# Fitting an antibody to Paim-1, side chain by side chain

A tryptophan, followed in the sequence by an arginine and a tyrosine, marks a loop of Paim-1, an alpha-amylase inhibitor from Streptomyces olivaceoviridis. This small protein is our target, and the binder is an antibody Fv. All structures here, and the direction of every change in binding, come from computation and have not been checked by experiment.

Target sequence: ASEPAPACVVMYESWRYTTAANNCADTVSVSVAYQDGATGPCATLPPGAVTTVGEGYLGEHGHPDHLALCPSS

Starting antibody: VH: QVQLVQSGAEVKKPGSSVKVSCKASGYTDDKYAISWVRQAPGQGLEWIGGILVDYNRTNYNAKFQGRVTITVDKSTTTAYMELSSLRSEDTAVYFCARDGDDEAPGALDVWGQGTTVTVSS VL: DIQMTQSPSSLSASVGDRVTITCKASQSVKSFQAWYQQKPGKAPKFLIYANTLRASGVPDRFSGSGSGTDFTLTISSLQPEDFATYFCQQHSKTDETFGQGTKLEIK

Folding the sequences together gives this model.
């Protein structure tokens, strides 16, 4: 089971993209968990990185729910 | 090296419709979005709406809901914006613009040259 | 919808001056704020995204700062080609909105 991402990793939702910002001091690997139960792929974010982690809420899976830690592999 | 090239200027009468095209080049897949923004003479920028090309799904500014239709023809990589029931207030330059990729979703990093639409009685 | 209010509406400055332009959102837009430069008769040019990051090819005299509701564009040493109108934009929610613009004129 995956843990929620630390609070310093912030999720932003928009109509076309779900974005994660790593405001933590360490590199963090996260995936988006959607309200429909789907998950996005694992993304590794160095400190300060801002990147798309999945489709936005007009995409296939609707609104995201949270970011979760994922094993970097 | 994405480029957006728009159709030419239009002069229209009130009550009619206009359809502006925006041909994209330099894309390698359908995973992008096109937004439409207008600028009335001497005024600022106003977002009209946009389309997710891959899913053919649209998002419209509520001000224009019911009067605007945004579509895309994937085979020609051309987006279209049609605005109906034109009024003199719709006189503006209409721009298409690409949504930025993973780092700047919703920021408009590539712009078309603009299409002047004049609505006069 | 989210209102973006720019200040000032216009500004006169000389080459070499440091200028600042502010933009205030009516509610938090987090990091979903951008700046654009527009010259007369041209399409807007992408300048700053994610509050602080310069677009490719933008000189380092341009910088963005702020987060949440208060944003600033700074030009550290104004050049002749910088006289233009500047727009802020939010894209955090369903609607995207722009500030009314700030016209930067030669003094």
């Amino acid at each position: 089971a995956s843990e929620p991402a630390p609070a310093c990793v912030v999720m932003y939702e928009s109509w076309r993209y779900t974005t994660a910002a790593n405001n933590c001091a360490d590199t963090v690997s996260v995936s988006v968990a959607y309200q429909d139960g789907a998950t996005g792929p694992c993304a590794t974010l160095p400190p300060g990185a801002v990147t798309t982690v999945g489709e936005g809420y007009l995409g296939e899976h609707g609104h995201p729910d949270h970011l979760a830690l994922c094993p970097s592999s | 090296q994405v480029q957006l090239v728009q159709s030419g200027a239009e002069v229209k009468k009130p009550g009619s419709s206009v359809k502006v095209s925006c041909k994209a080049s330099g894309y390698t897949d359908d995973k992008y979005a096109i937004s439409w923004v207008r600028q009335a003479p001497g005024q600022g920028l106003e977002w009209i709406g946009g389309i997710l090309v891959d899913y053919n799904r649209t998002n419209y500014n509520a001000k224009f809901q019911g009067r605007v239709t945004i579509t895309v023809d994937k085979s020609t990589t051309t987006a279209y914006m049609e605005l109906s029931s034109l009024r003199s207030e719709d006189t503006a330059v209409y721009f298409c613009a690409r949504d930025g990729d993973d780092e700047a979703p919703g920021a408009l990093d590539v712009w078309g040259q603009g299409t002047t639409v004049t609505v006069s009685s | 919808d989210i209102q973006m209010t720019q200040s000032p509406s216009s500004l006169s400055a000389s080459v070499g001056d440091r200028v600042t332009i502010t933009c205030k959102a009516s509610q938090s837009v987090k990091s979903f704020q951008a700046w654009y430069q527009q010259k007369p008769g041209k399409a807007p040019k992408f300048l700053i995204y994610a509050n602080t990051l310069r677009a490719s090819g933008v000189p380092d005299r341009f910088s963005g700062s702020g987060s949440g509701t208060d944003f600033t564009l700074t030009i550290s040493s104004l050049q002749p080609e910088d006289f233009a109108t500047y727009f802020c934009q939010q894209h955090s929610k369903t609607d995207e909105t722009f500030g009314q613009g700030t016209k930067l004129e030669i003094k």

Antibody residues carry H: for the heavy chain or L: for the light chain, and target residues have no prefix. Numbering runs sequentially along each chain and follows no antibody scheme. Each mutant is compared with the parent, the best design so far, and its edits are carried forward only if it becomes the new parent.

## The light-chain loops, CDR-H2 and CDR-H3

The starting antibody has no reliably modelled position on the target, so its contacts are unknown. The first mutant reverses a charge in CDR-L1 with L:Lys30Glu. Predicted binding is unchanged, and the placement remains uncertain.

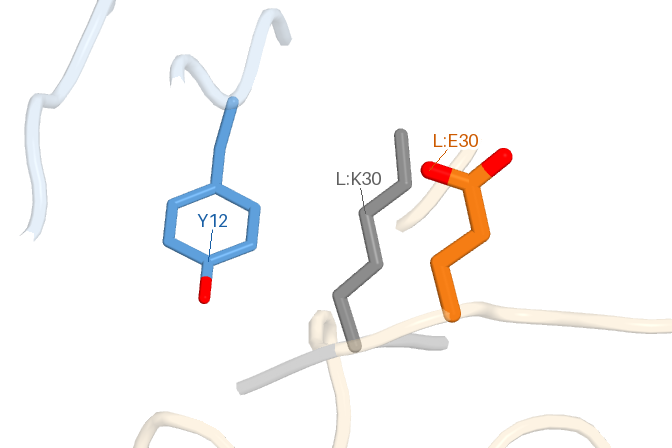
L:Lys30Glu is shown with Tyr12, the old side chain in gray, the new one in orange and the target in blue. These views use one predicted model apiece and draw its polar contacts as dashes; the text follows the consensus of the predictions, so the two can differ.

H:Asn59Tyr and H:Glu103Trp put aromatic rings into CDR-H2 and CDR-H3. The pair is expected neither to help nor to hurt, and there is still no dependable complex to interpret.

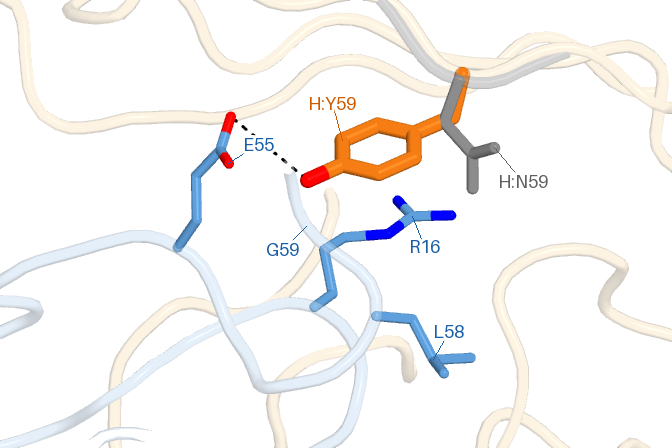
H:Asn59Tyr appears with Arg16, Glu55, Leu58 and Gly59, with the parent overlaid on the mutant's pose.

H:Thr58Ala in CDR-H2 and L:Glu96Asp in CDR-L3 each shorten a side chain. The result is a predicted gain, and this mutant becomes the parent. The antibody now has a defined position, in which L:Asp96 forms a salt bridge with Arg16 and H:Ala58 grazes Leu58. Pairing an acid with the arginine may help settle the complex, but the effects of the two edits cannot be separated.

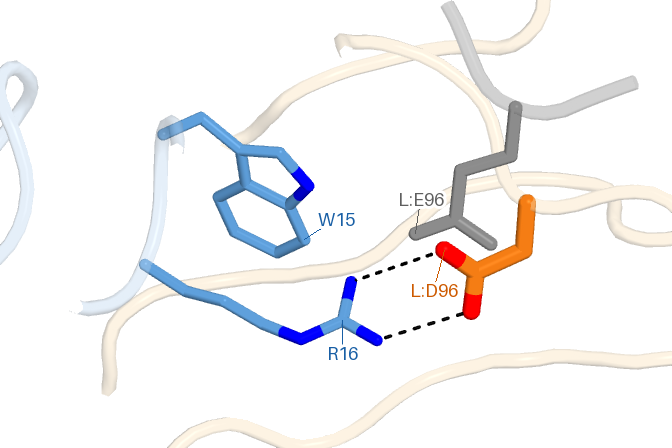
L:Glu96Asp is shown with Trp15 and Arg16.

## The strand face around Tyr12 and Thr19

H:Gly106Trp replaces a CDR-H3 glycine that has a backbone hydrogen bond to Arg16, while L:Ser92Leu replaces a CDR-L3 serine in faint contact with Glu13. Predicted binding stays about level, so neither is kept. H:Trp106 lies against Tyr17, Thr51 and Thr52 and hydrogen-bonds to Thr52, and L:Leu92 meets Tyr12. Meanwhile L:Phe32 trades Tyr12 for Val50, and H:Leu52 leaves Arg16. These rearrangements may offset the added packing.

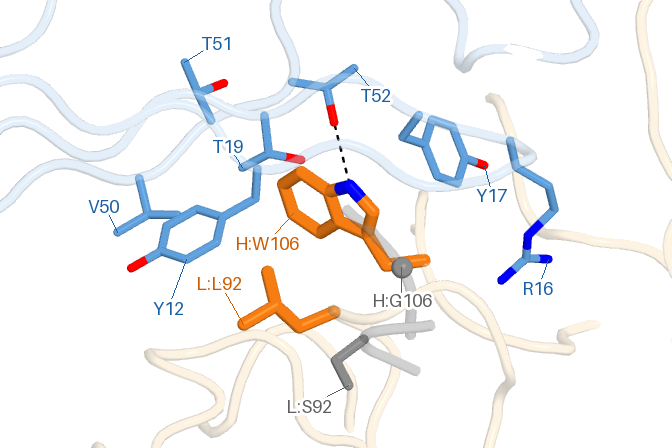
H:Gly106Trp and L:Ser92Leu are shown with target residues including Tyr12, Arg16, Tyr17 and Thr52.

L:Ser92Leu is next paired with L:Phe32Val, which removes a CDR-L1 ring resting on Tyr12 and Thr19. There is a slight predicted gain, and both edits enter the parent. L:Leu92 takes over Tyr12 and Thr19, L:Val32 just reaches Val50, and L:Lys30 gains contact with Val50 and a hydrogen bond to Asn23. The smaller valine plausibly makes room for the leucine. Arg16 loses its bonds to H:Gly106 and L:Asp96, which may limit the benefit.

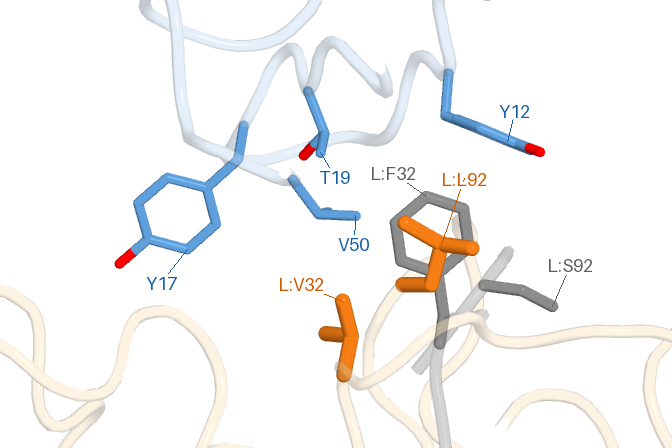
L:Ser92Leu and L:Phe32Val appear with Tyr12, Tyr17, Thr19 and Val50.

L:Leu92Val shortens the side chain now covering Tyr12 and Thr19. Predicted binding is reduced. The antibody shifts, leaving the valine with a backbone hydrogen bond to Tyr57. H:Tyr55 comes away from Gly59 and Glu60, H:Arg57 leaves Leu58, and H:Asp54 approaches the similarly charged Glu55. Leucine's reach appears to help hold the whole arrangement in place.

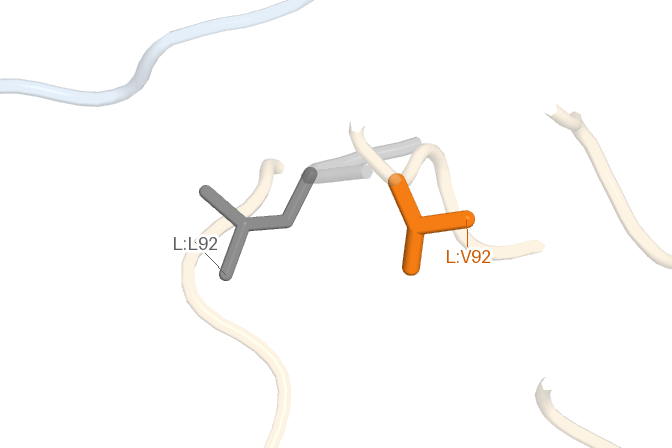
L:Leu92Val is shown with the parent overlaid on the mutant's pose and no target residue near enough to draw.

## Around Trp15 and Arg16

H:Asn59Trp enlarges a residue that lies against Trp15, and L:Leu92Ala trims the leucine on Tyr12 and Thr19 to a methyl group. The predicted loss is large, and the antibody can no longer be placed with confidence. Crowding near Trp15, lost packing on the strands, or both could be responsible.

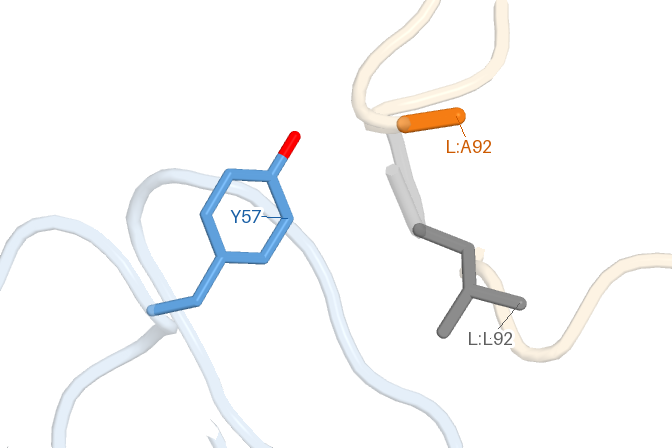
L:Leu92Ala is shown with Tyr57, with the parent superimposed on the mutant's pose.

H:Asn59Tyr changes the same neighbour of Trp15, this time alongside L:Lys93Arg at a position touching Tyr12. Predicted binding is essentially unchanged, and the parent stays. The tyrosine contacts Trp15 and Tyr57, the arginine keeps Tyr12, and H:Gly100 adds backbone hydrogen bonds to Arg16 and Tyr17. A ring can apparently fit here, but extra contacts need not improve the prediction.

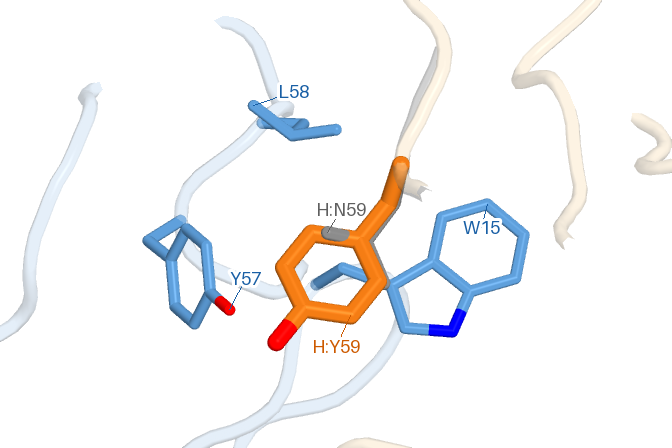
H:Asn59Tyr appears with Trp15, Tyr57 and Leu58.

H:Asp54Lys reverses the charge of a CDR-H2 residue that has no lasting contact with the target. The edit is expected to help and joins the parent. The lysine makes no lasting contact either, so direct interactions do not explain the result. Longer-range electrostatics is a reasonable guess, since Paim-1 is acidic overall and presents Glu55 and Glu60 to this loop.

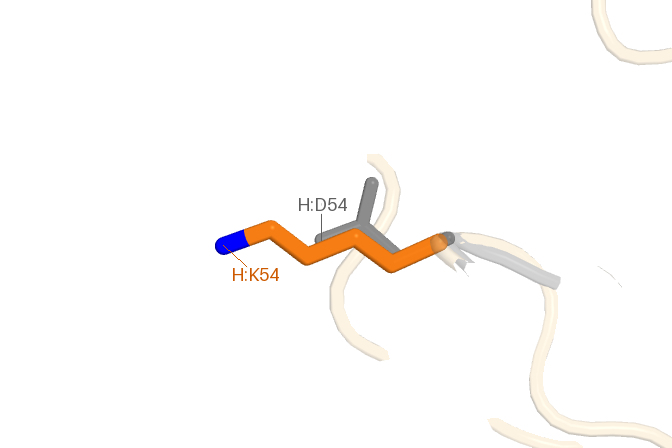
H:Asp54Lys is shown with no target residue close enough to draw.

The next mutant combines H:Leu52Val and H:Asp99Tyr. The leucine nestles against Trp15, Arg16 and Leu58, while the CDR-H3 aspartate forms a salt bridge with Arg16 and a hydrogen bond with Tyr17. Predicted binding falls sharply, and no reliable complex remains. Tyrosine cannot replace the acid's charge, and valine has less reach than leucine, so either edit could undermine the hold on Arg16.

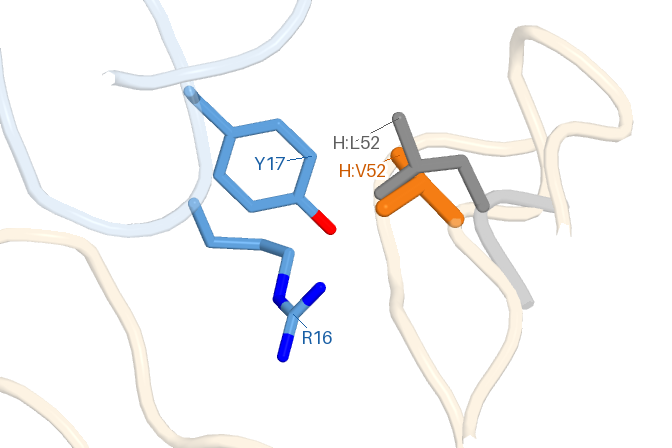
H:Leu52Val is shown with Arg16 and Tyr17, with the parent overlaid on the mutant's pose.

## CDR-L3, CDR-H2 and the flanks of the loop

L:His91Thr alters a residue with no persistent target contact. It makes no appreciable difference to predicted binding and is not kept. The threonine brushes Ser14, and backbone hydrogen bonds to Arg16 and Tyr17 appear elsewhere as L:Lys30 loses its bond to Asn23. These small changes may cancel.

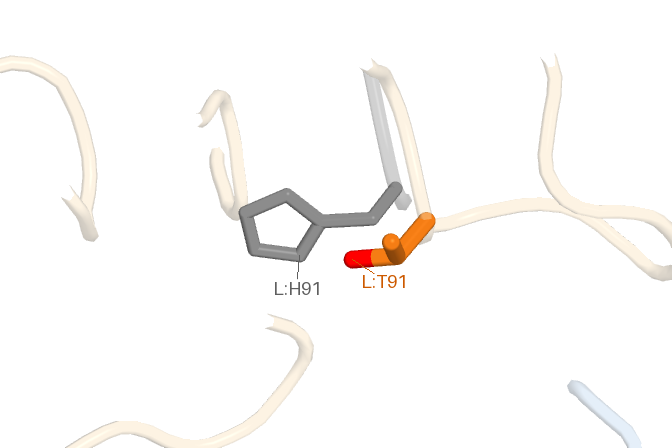
L:His91Thr is shown without target residues, as none is near enough.

L:Leu92Ile swaps the leucine on Tyr12 and Thr19 for its isomer. This is expected to hurt. Isoleucine keeps Tyr12 but misses Thr19, and H:Asp99 lets go of Tyr17, although other hydrogen bonds form. Like valine, isoleucine branches next to the backbone, which suggests that this position depends on shape as well as hydrophobicity.

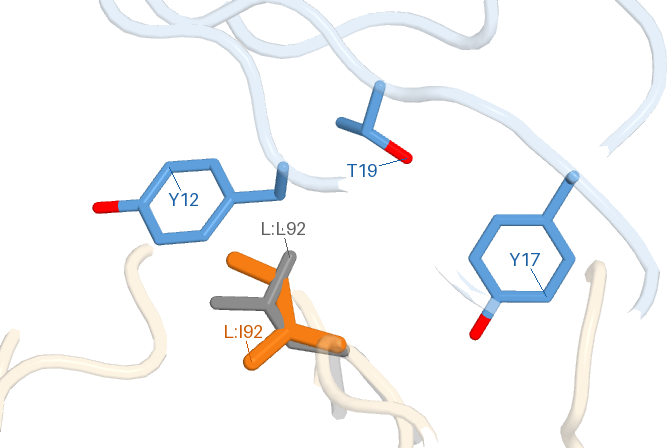
L:Leu92Ile appears with Tyr12, Tyr17 and Thr19.

H:Leu52Tyr places a ring where leucine meets Trp15, Arg16 and Leu58. It comes with L:Lys30Thr, replacing a lysine that touches Tyr12 and Val50 and hydrogen-bonds to Asn23. Together they give a predicted loss. The tyrosine retains the leucine's partners and adds a hydrogen bond to Glu55, whereas the threonine keeps only Val50, and H:Asp99 no longer packs against Arg16. The cost could lie in the shorter light-chain residue or in crowding around the arginine.

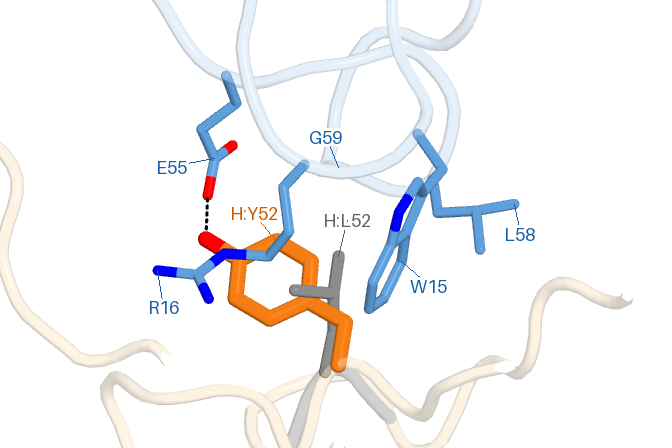
H:Leu52Tyr is shown with Trp15, Arg16, Glu55, Leu58 and Gly59.

## The surface from Tyr17 to Val50

H:Gly106Trp now comes alone, at a glycine that only skims Tyr17 in this parent. Predicted binding is improved, and the edit is carried forward. The indole spreads across Tyr17, Thr19, Val50, Thr51 and Thr52, while H:Lys31 and H:Asp99 gain backbone hydrogen bonds to Arg16. A broad ring probably suits this patch because the threonine methyl groups, valine and tyrosine offer nonpolar surface that glycine cannot cover.

The earlier mutant containing this tryptophan showed no predicted gain, but it still had L:Phe32 and H:Asp54. The phenylalanine occupied Val50 there and may have competed for the patch, so an edit can be worth revisiting once its neighbours change.

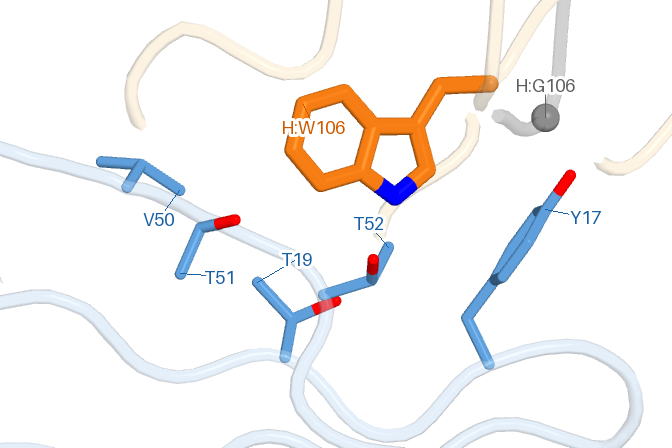
H:Gly106Trp appears with Tyr17, Thr19, Val50, Thr51 and Thr52.

H:Trp106Gly takes that indole off the strands, while L:Lys30Asp replaces a lysine that contacts Tyr12, Ala21 and Val50 and bonds to Asn23. Predicted binding is reduced. The glycine offers only a backbone hydrogen bond to Tyr17. The aspartate bonds to Tyr12 and keeps Ala21, but loses Asn23 and Val50. Uncovering the strands is a likely cost, though the charge reversal may contribute.

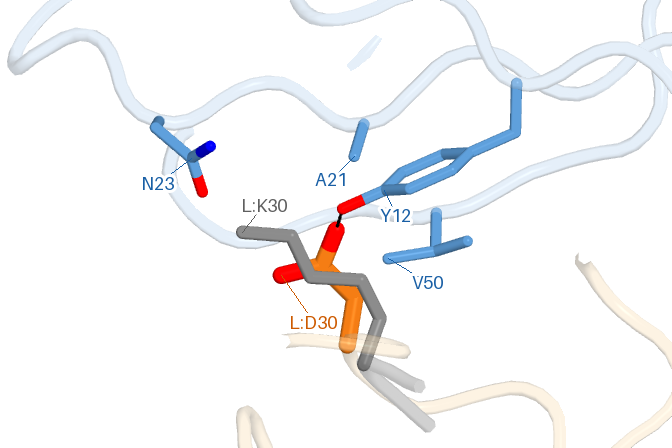
L:Lys30Asp is shown with Tyr12, Ala21, Asn23 and Val50.

H:Ala33Ile enlarges a CDR-H1 residue tucked against Trp15 and Arg16, and L:Ser31Ala changes a serine at the edge of Val50. The pair is expected to hurt. The isoleucine extends to Tyr17 and the alanine settles on Val50, but Arg16 loses its backbone hydrogen bonds with H:Lys31 and H:Asp99, and Asn23 loses L:Lys30. Added bulk may disturb the arginine's surroundings, although neither edit is tested alone.

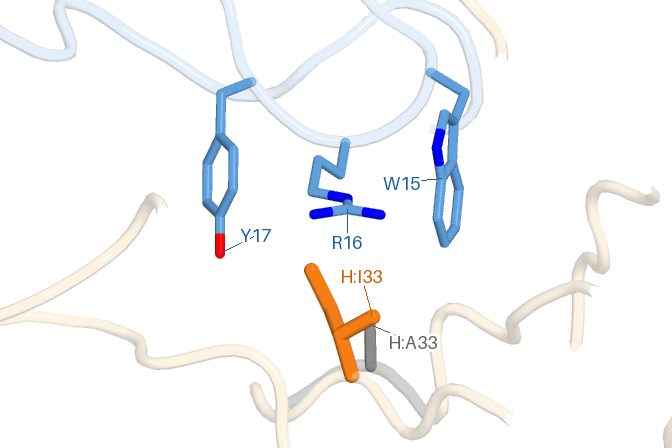
H:Ala33Ile appears with Trp15, Arg16 and Tyr17.

L:Ser31Asn edits the same serine beside Val50, together with L:Asp95Gln at a position with no stable target contact. The outcome is a predicted loss. The asparagine rests on Val50 and the glutamine finds no steady partner, while both H:Asp99 and H:Trp106 lose Tyr17. That may account for the loss, but the contacts do not show how the light-chain edits cause it.

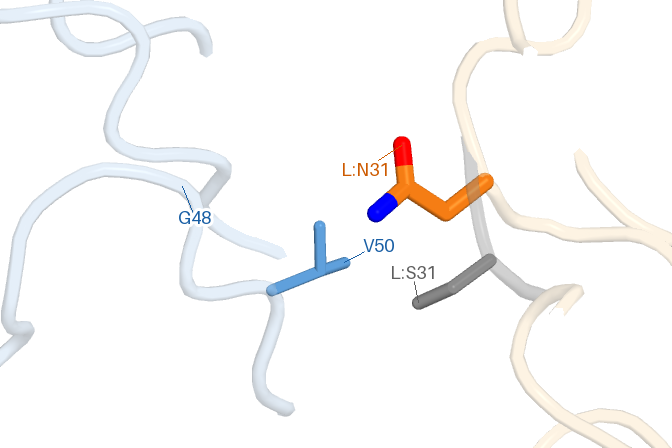
L:Ser31Asn is shown with Gly48 and Val50.

## CDR-L3 beside Tyr12 and Ser14

L:Lys93Tyr and L:Thr94Asp change adjacent residues that lie against Tyr12 and Ser14, respectively. Predicted binding is improved, and the mutant becomes the parent. L:Tyr93 touches Tyr12 and Ser14 only lightly. L:Asp94 makes backbone-mediated hydrogen bonds with Trp15, and both packs against and hydrogen-bonds to Tyr57. These polar links plausibly outweigh the lost contacts of H:Lys31 with Arg16 and L:Lys30 with Val50, though the credit belongs to the pair.

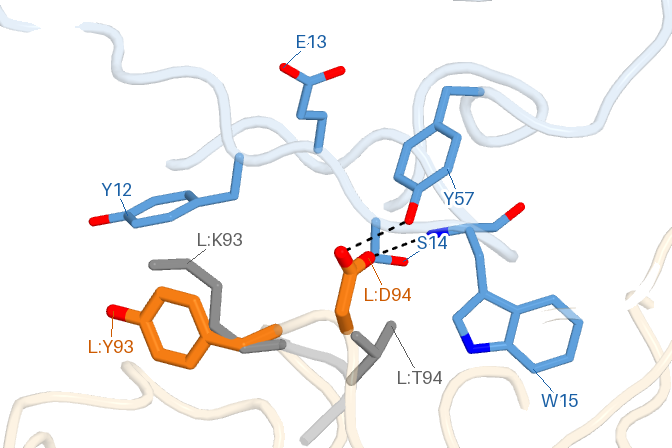
L:Thr94Asp and L:Lys93Tyr appear with Tyr12, Glu13, Ser14, Trp15 and Tyr57.

## The whole interface

This last parent is the best design overall, with a confidently modelled interface and a large predicted gain over the start. It carries H:Asp54Lys, H:Thr58Ala, H:Gly106Trp, L:Phe32Val, L:Ser92Leu, L:Lys93Tyr, L:Thr94Asp and L:Glu96Asp.

Final antibody: VH: QVQLVQSGAEVKKPGSSVKVSCKASGYTDDKYAISWVRQAPGQGLEWIGGILVKYNRANYNAKFQGRVTITVDKSTTTAYMELSSLRSEDTAVYFCARDGDDEAPWALDVWGQGTTVTVSS VL: DIQMTQSPSSLSASVGDRVTITCKASQSVKSVQAWYQQKPGKAPKFLIYANTLRASGVPDRFSGSGSGTDFTLTISSLQPEDFATYFCQQHLYDDDTFGQGTKLEIK

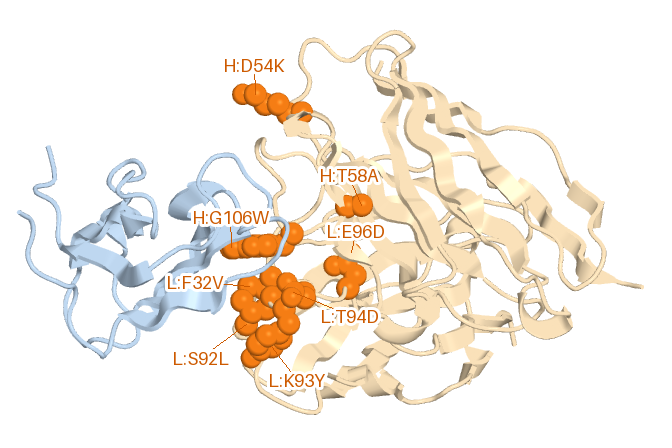
The final complex is shown with the target in pale blue, the antibody in pale orange and side chains that differ from the start as orange spheres.

The predictions favor a binder that encloses Trp15, Arg16 and Tyr17. An acid, H:Asp99, pairs with the arginine and hydrogen-bonds to the tyrosine. Small H:Ala33 and aliphatic H:Leu52 pack against Trp15 and Arg16, while H:Trp47 and H:Asn59 also flank Trp15, and H:Gly100 and H:Pro105 meet Tyr17.

On the strands, they favor well-fitted nonpolar cover: the broad ring of H:Trp106 from Tyr17 to Thr52, and L:Leu92 on Tyr12 and Thr19, with the small L:Val32 nearby. Around the rim they favor hydrogen-bonding side chains, with L:Asp94 at Trp15 and Tyr57, L:Lys30 at Asn23, H:Tyr55 at Glu55, and H:Arg57 at the backbone of Leu58 and Gly59. H:Lys54 is preferred to an acid even without direct contact.

The predictions argue against replacing L:Leu92 with a shorter or beta-branched residue. Less directly, because the edits came in pairs, they also discourage removing the charge of H:Asp99, resizing H:Leu52 or H:Ala33, and shortening L:Lys30. A new contact is not expected to help much if it displaces those already holding Arg16 and Tyr17.